# Side-chain preferences of a minibinder against an AIG2-like protein

A surface that mixes charged side chains with exposed hydrophobic ones poses a chemical problem: a binder has to cover the nonpolar parts without leaving polar groups buried and unpaired. The target here, a gamma-glutamylcyclotransferase AIG2-like domain-containing protein from Pseudomonadota, presented such a surface to a 73-residue helical minibinder. Structures and binding outcomes alike were computed, and nothing was measured.

Target sequence: MLYFAYGSNLNHFQMKRRCKDSVFLKKINLTNFKLTFRSKYRAADIEPKKNSIVPGALFEISKSDEKKLDVYEDYPVLYKKYYFTYYGKKVMTYTMTKKTLFAYPTERYLNVVKRGYKDCNLDNRILKKALKA

Starting binder: SPEERYEIILELLEFDLLADFDENDEDDVKLLEIFEEFKRKYKAEDLANYGVREVYEYLQKAAKAGSLEELFQ

Predicted starting complex, target first:
């Protein structure tokens, strides 16, 4: 199945360890969403925002991989699933259940995300903007 | 299953704890010691209502305090 990552799972080392069957496919942008960080865990989230984009990556994942991601994301408590279509294919991603106010990520978490941007060759400008919320 | 979920939680925590492990960093060594104690003390039923991020925060707090504390602090 296709999975869209926009946070710590952009980091290829972390993603491969969490999801051993995963394959990085390509970078894409999710349109009409904005990137932020929130909750008491100060983790990445996305929410609808007209004319904004979220940079991220498409992965191919197995059913076993999805089960591990569900545990990691504390589905359905912390994150719920959102589905969108990309060139006729169904894509799953995680979005937080509660849209709490912006919370700046920890240095450790942010470094994981920044490495993921490098791993996926993503443009840092949207990330920098999200951090200034 | 609760037992399968528990094993996944432990695996994910281990990956995060060991990602940049430095055996010469006292904080890293202490965190690993606390994680080993945690695995002995807590079972699948104890984690039924806790997510990976919640447990990770608990482990880091316990390591800073120098001992494993009650999970629900």
């Amino acid at each position: 199945m296709l999975y869209f990552a926009y946070g710590s799972n952009l980091n290829h080392f972390q993603m491969k360890r969490r999801c051993k069957d995963s394959v990085f496919l390509k970078k894409i942008n999710l349109t009409n969403f904005k990137l932020t960080f929130r909750s008491k865990y100060r983790a990445a989230d996305i929410e609808p925002k007209k004319n904004s984009i979220v940079p991220g990556a498409l992965f191919e994942i197995s059913k076993s991989d999805e089960k591990k991601l569900d545990v990691y994301e504390d589905y359905p408590v912390l994150y719920k699933k959102y589905y969108f279509t990309y060139y006729g294919k169904k894509v799953m991603t995680y979005t937080m259940t509660k849209k709490t106010l912006f919370a700046y990520p920890t240095e450790r978490y942010l470094n994981v995300v920044k490495r993921g941007y490098k791993d996926c060759n993503l443009d840092n400008r949207i990330l920098k903007k999200a951090l200034k919320a | 299953s609760p037992e399968e979920r528990y094993e996944i939680i432990l695996e994910l925590l281990e990956f995060d704890l060991l990602a940049d492990f430095d055996e010469n960093d006292e904080d890293d060594v202490k965190l690993l010691e606390i994680f080993e104690e945690f695995k002995r003390k807590y079972k699948a039923e104890d984690l039924a209502n806790y997510g990976v991020r919640e447990v990770y925060e608990y482990l880091q707090k316990a390591a800073k305090a120098g001992s494993l504390e009650e999970l629900f602090q």

Each step modified the template, meaning the best design up to that point. Substituted residues belong to the binder, and their contact partners to the target.

## 1. I8M and V52E

I8, in binder helix 1, rested against target K67, K68 and V71, while V52, in helix 3, touched V71 and Y72. Predicted binding was greatly reduced. The variant could not be placed reliably on the target, possibly because glutamate brought a charge into a hydrophobic contact.

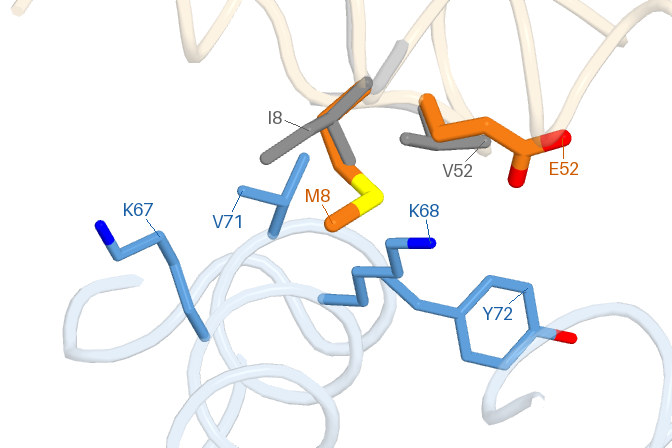
I8M and V52E, overlaid on the template's pose near K67, K68, V71 and Y72, with old side chains gray, new ones orange and target residues blue. Only one of the repeated predictions is pictured each time, with dashes for its possible hydrogen bonds; the discussion ignores those that don't recur across predictions.

## 2. I8W and R53V

I8 lay against target K67, K68 and V71. R53, in helix 3, contacted Y41, Y72 and L78, hydrogen-bonded to the Y72 backbone and formed a salt bridge with E73. The variant was a much poorer predicted binder. Again no reliable complex emerged; tryptophan may have been too bulky, or valine too short.

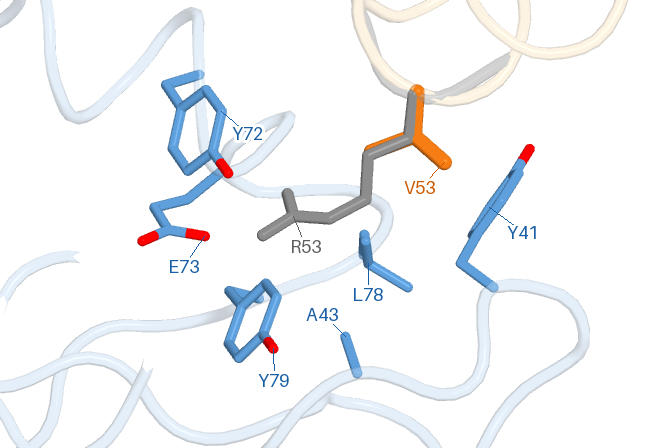
R53V, overlaid on the template's pose near target Y41, Y72, E73 and L78.

## 3. F15I and A19D

F15, in helix 1, touched target R17, and A19, in the following loop, had no steady partner. Predicted binding was improved, and the variant became the template. I15 contacted Q14, R17 and R18, while D19 met F13, hydrogen-bonded to Q14 and made a backbone hydrogen bond with R108. The broader coverage probably helped, although the two contributions could not be separated.

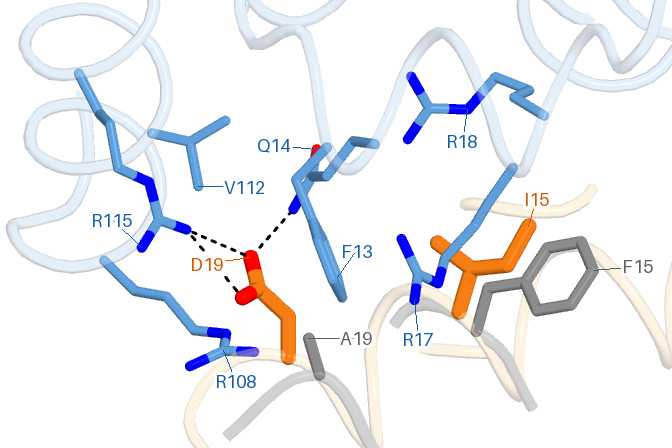
F15I and A19D beside target F13, Q14, R17, R18 and R108.

## 4. L12N

L12, in helix 1, sat against target R18, V71 and Y72. This variant was predicted to bind more tightly and was carried forward. N12 stayed against R18 and Y72 and added a hydrogen bond to R18, while binder D19 gained one to target N11. A neutral amide apparently suited the arginine's polar end better than a hydrocarbon did.

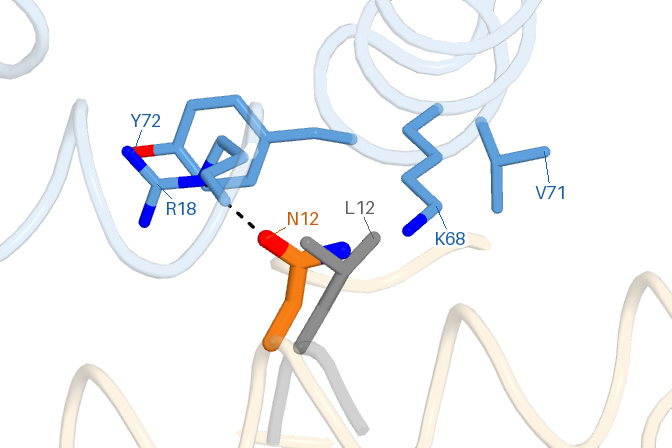
L12N among target R18, K68, V71 and Y72.

## 5. I8A and D16L

I8 touched target K68 and V71; D16, further along helix 1, had a salt bridge with R18 and a backbone hydrogen bond with R108. Predicted binding was essentially unchanged, so the template stayed. A8 still reached V71, and L16 kept the backbone bond, suggesting that the salt bridge was dispensable.

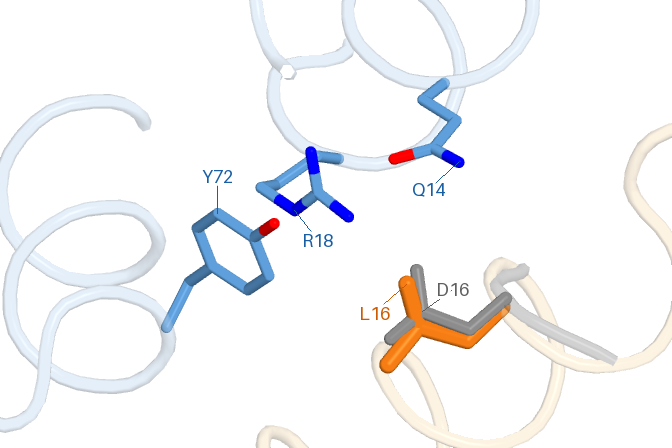
D16L near target Q14, R18 and Y72.

## 6. N12A and I15P

N12 hydrogen-bonded to target R18 and touched Y72, and I15 lay across Q14, R17 and R18. The pair sharply reduced predicted binding. A12 retained Y72 and made a backbone hydrogen bond with R18, but P15 lost R18. Proline, which lacks a backbone NH, may have disturbed helix 1, and removing the amide could have added to the cost.

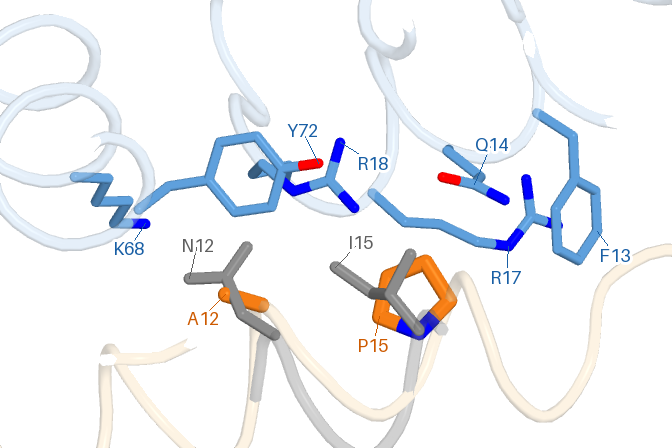
N12A and I15P facing target Q14, R17, R18 and Y72.

## 7. R53G and E54V

R53 engaged target Y41, Y72 and E73, and its neighbor E54 leaned on Y41. Much weaker binding was predicted. V54 still met Y41, but G53 only grazed it and lost its other partners. Removing the long side chain was the likelier cause, perhaps compounded by glycine's low helix propensity.

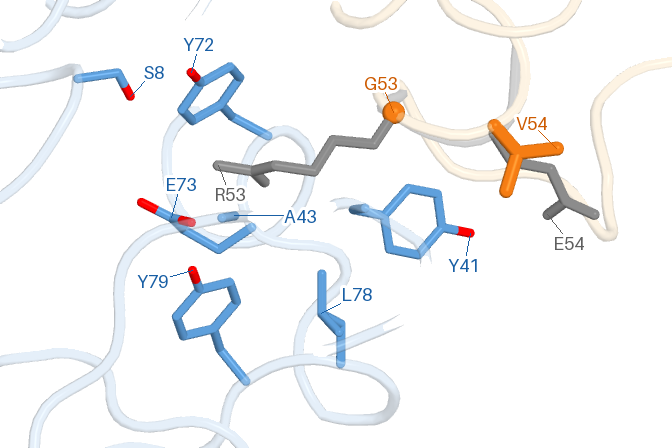
R53G and E54V near target Y41, Y72, E73 and L78.

## 8. N12E and E54D

N12 contacted target R18 and Y72, and E54 contacted Y41. The result was a far poorer predicted binder. E12 formed salt bridges with R17 and R18, but binder I15 and D16 both lost R18. D54 hydrogen-bonded to Y41 yet sat close to target D74. Disrupted neighboring contacts and repulsion between the two aspartates may have outweighed the new bonds.

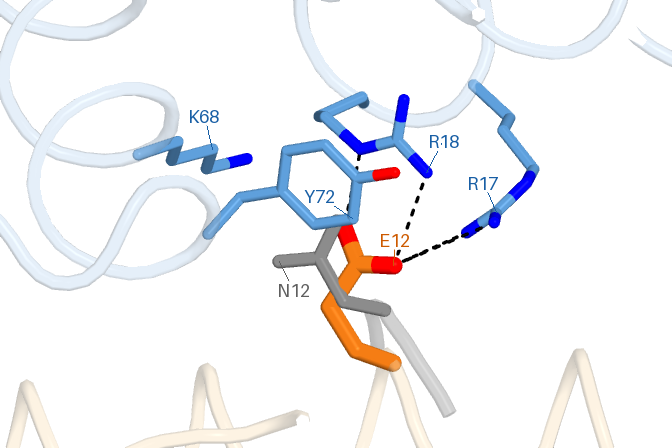
N12E beside target R17, R18, K68 and Y72.

## 9. G51H

G51, in the loop before helix 3, only brushed target D74. This single substitution greatly reduced predicted binding. H51 pressed against D74, while binder V52 lost V71 and binder R53 lost its hydrogen bond to the Y72 backbone. Glycine's small size or backbone freedom probably let helix 3 seat closely.

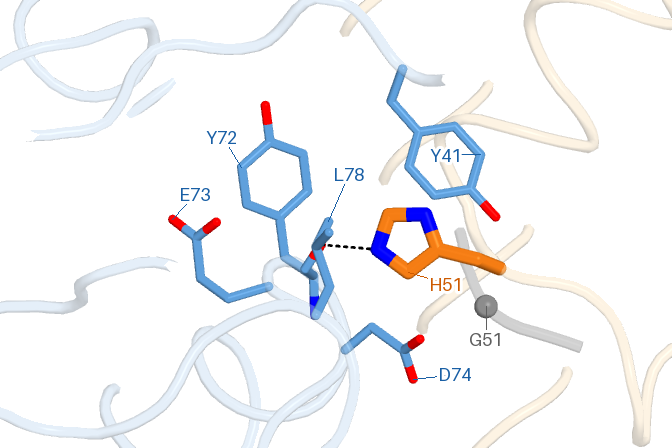
G51H near target Y41, Y72, E73 and D74.

## 10. D16E and R53Y

D16 bonded with target R18 and R108, and R53 engaged Y41, Y72 and E73. Predicted binding stayed about level, and neither substitution was kept. E16 added a hydrogen bond to Q14 and a salt bridge with R108. Y53 gave up arginine's polar bonds but covered Y41, A43, Y72 and L78. Either the ring's packing or the gains at position 16 could have compensated.

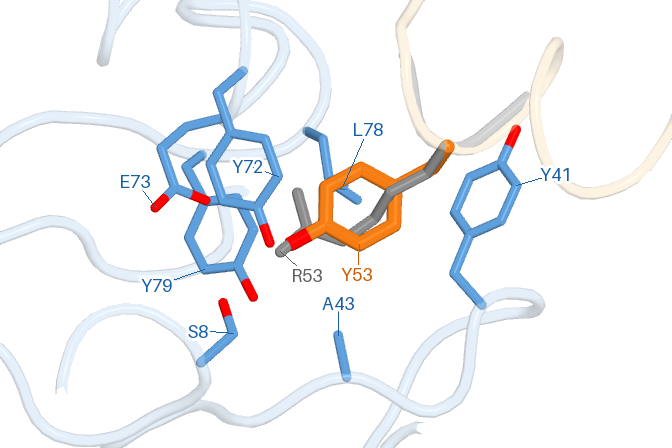
R53Y among target Y41, A43, Y72, E73 and L78.

## 11. D19H and E54R

D19 hydrogen-bonded to target N11, Q14 and R108 and touched F13; E54 touched Y41. The variant was predicted to bind much more weakly. H19 reached V112 but kept only the hydrogen bond to N11. R54 formed a salt bridge with D74, while binder R53 lost Y41 and its bond to the Y72 backbone. The new pairing seemingly could not offset losses in both regions.

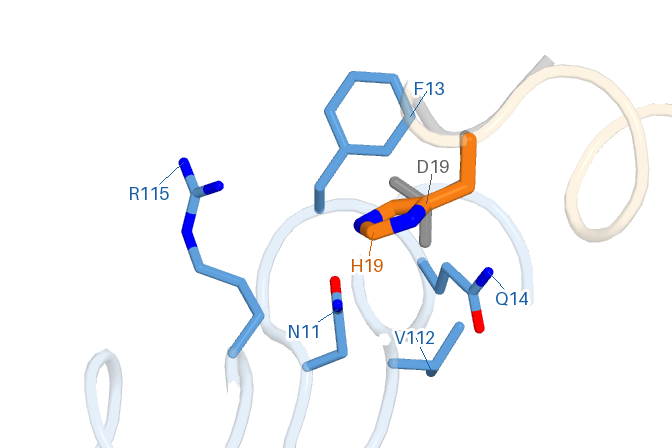
D19H beside target N11, F13, Q14 and V112.

## 12. I8M and I15D

I8 met target K68 and V71, and I15 spanned Q14, R17 and R18. Predicted binding was reduced by a wide margin. M8 kept both partners, whereas D15 held only R17, now with a salt bridge. This pointed to lost nonpolar coverage at position 15, although a cost from methionine could not be excluded.

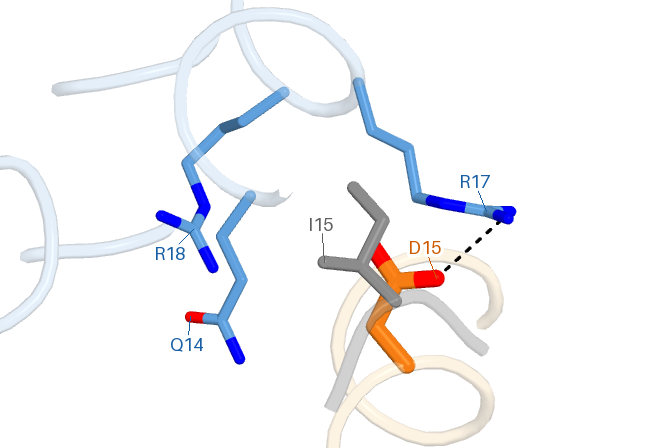
I15D facing target Q14, R17 and R18.

## 13. D16N and L17W

D16 paired with target R18, and both it and its helix 1 neighbor L17 had backbone hydrogen bonds with R108. The variant was a poorer predicted binder. Both new residues made only glancing contact, and binder D19 lost its bonds to Q14 and R108. Since position 16 had tolerated losing its charge, the bulky tryptophan may have shifted this segment.

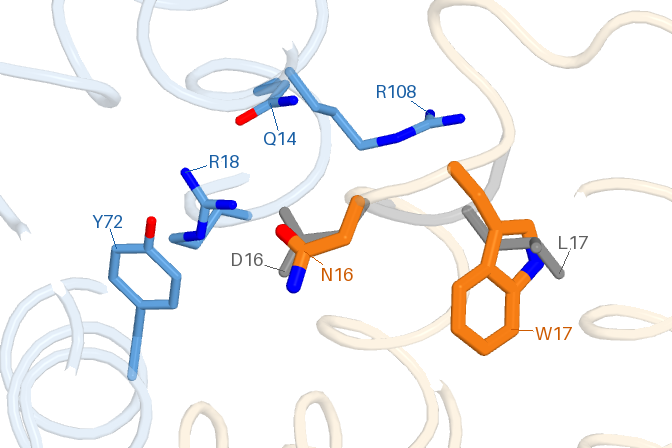
D16N and L17W near target Q14, R18, Y72 and R108.

## 14. D16S and Y56F

D16 engaged target R18 and R108, and Y56, in helix 3, hydrogen-bonded to R108. A better predicted binder resulted and became the template. S16 kept the backbone bond with R108, and F56 lay against that arginine. The side-chain bonds given up may not have repaid the cost of shedding water, but neither substitution was tested alone.

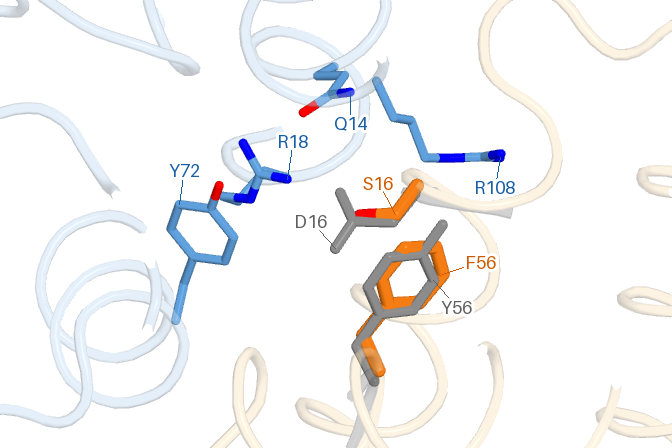
D16S and Y56F beside target Q14, R18, Y72 and R108.

## 15. L18F and R53D

L18, in helix 1, skimmed target F13, while R53 contacted Y41, A43, Y72 and E73. Predicted binding was severely reduced. F18 scarcely reached R108, D53 retained only Y41, and binder V52 lost V71. A short acid was probably ill suited to a position facing tyrosine rings and the acidic E73.

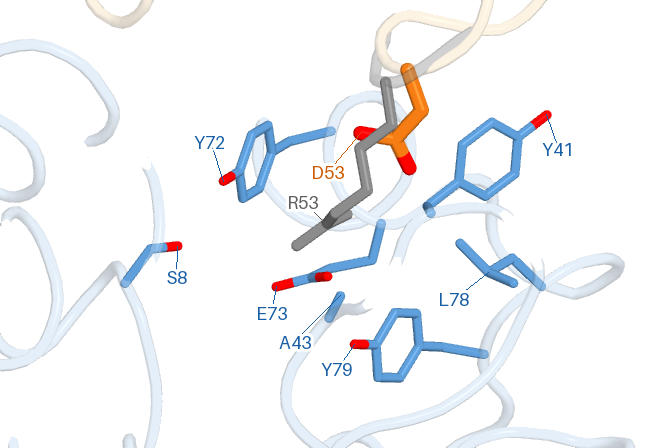
R53D among target Y41, A43, Y72 and E73.

## 16. I15M and L17Y

I15 covered target Q14, R17 and R18, and L17 now only grazed R108. This variant was predicted to bind far more weakly. Both new residues kept the same partners, and scattered changes elsewhere, including binder R5 leaving V71, did not explain so large a drop.

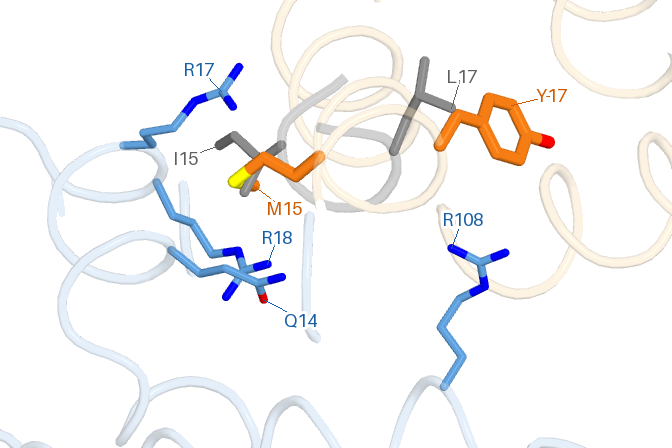
I15M and L17Y near target Q14, R17, R18 and R108.

## The final design and the target's preferences

The best design came from step 14 and carried L12N, F15I, D16S, A19D and Y56F. It was a far better predicted binder than the start, with a confidently modelled interface.

Final binder: SPEERYEIILENLEISLLDDFDENDEDDVKLLEIFEEFKRKYKAEDLANYGVREVFEYLQKAAKAGSLEELFQ

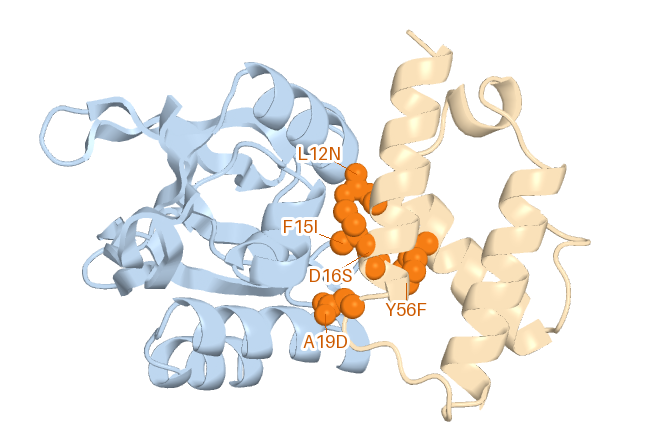
The final complex, with the target pale blue, the binder pale orange and side chains that differ from the start as orange spheres.

Along binder helix 1 and its following loop, the predictions favored a neutral amide at 12 against target R18, isoleucine at 15 across Q14, R17 and R18, and aspartate at 19 bonding to N11 and Q14. Position 16 needed no charge, and position 8 accepted isoleucine or alanine against V71.

Around binder helix 3, they favored glycine at 51, valine at 52 against target V71 and Y72, a large side chain at 53 (arginine or tyrosine) reaching Y41 and Y72, and phenylalanine at 56 against R108.

The predictions argued against short side chains at binder position 53, acids at 12, 15 or 52, proline in helix 1, and added bulk at 17 or 51. Only the preferences at 12 and 51 had support from single substitutions; the rest were inferred from pairs. New salt bridges did not improve predicted binding when they came at the expense of existing packing and hydrogen bonds.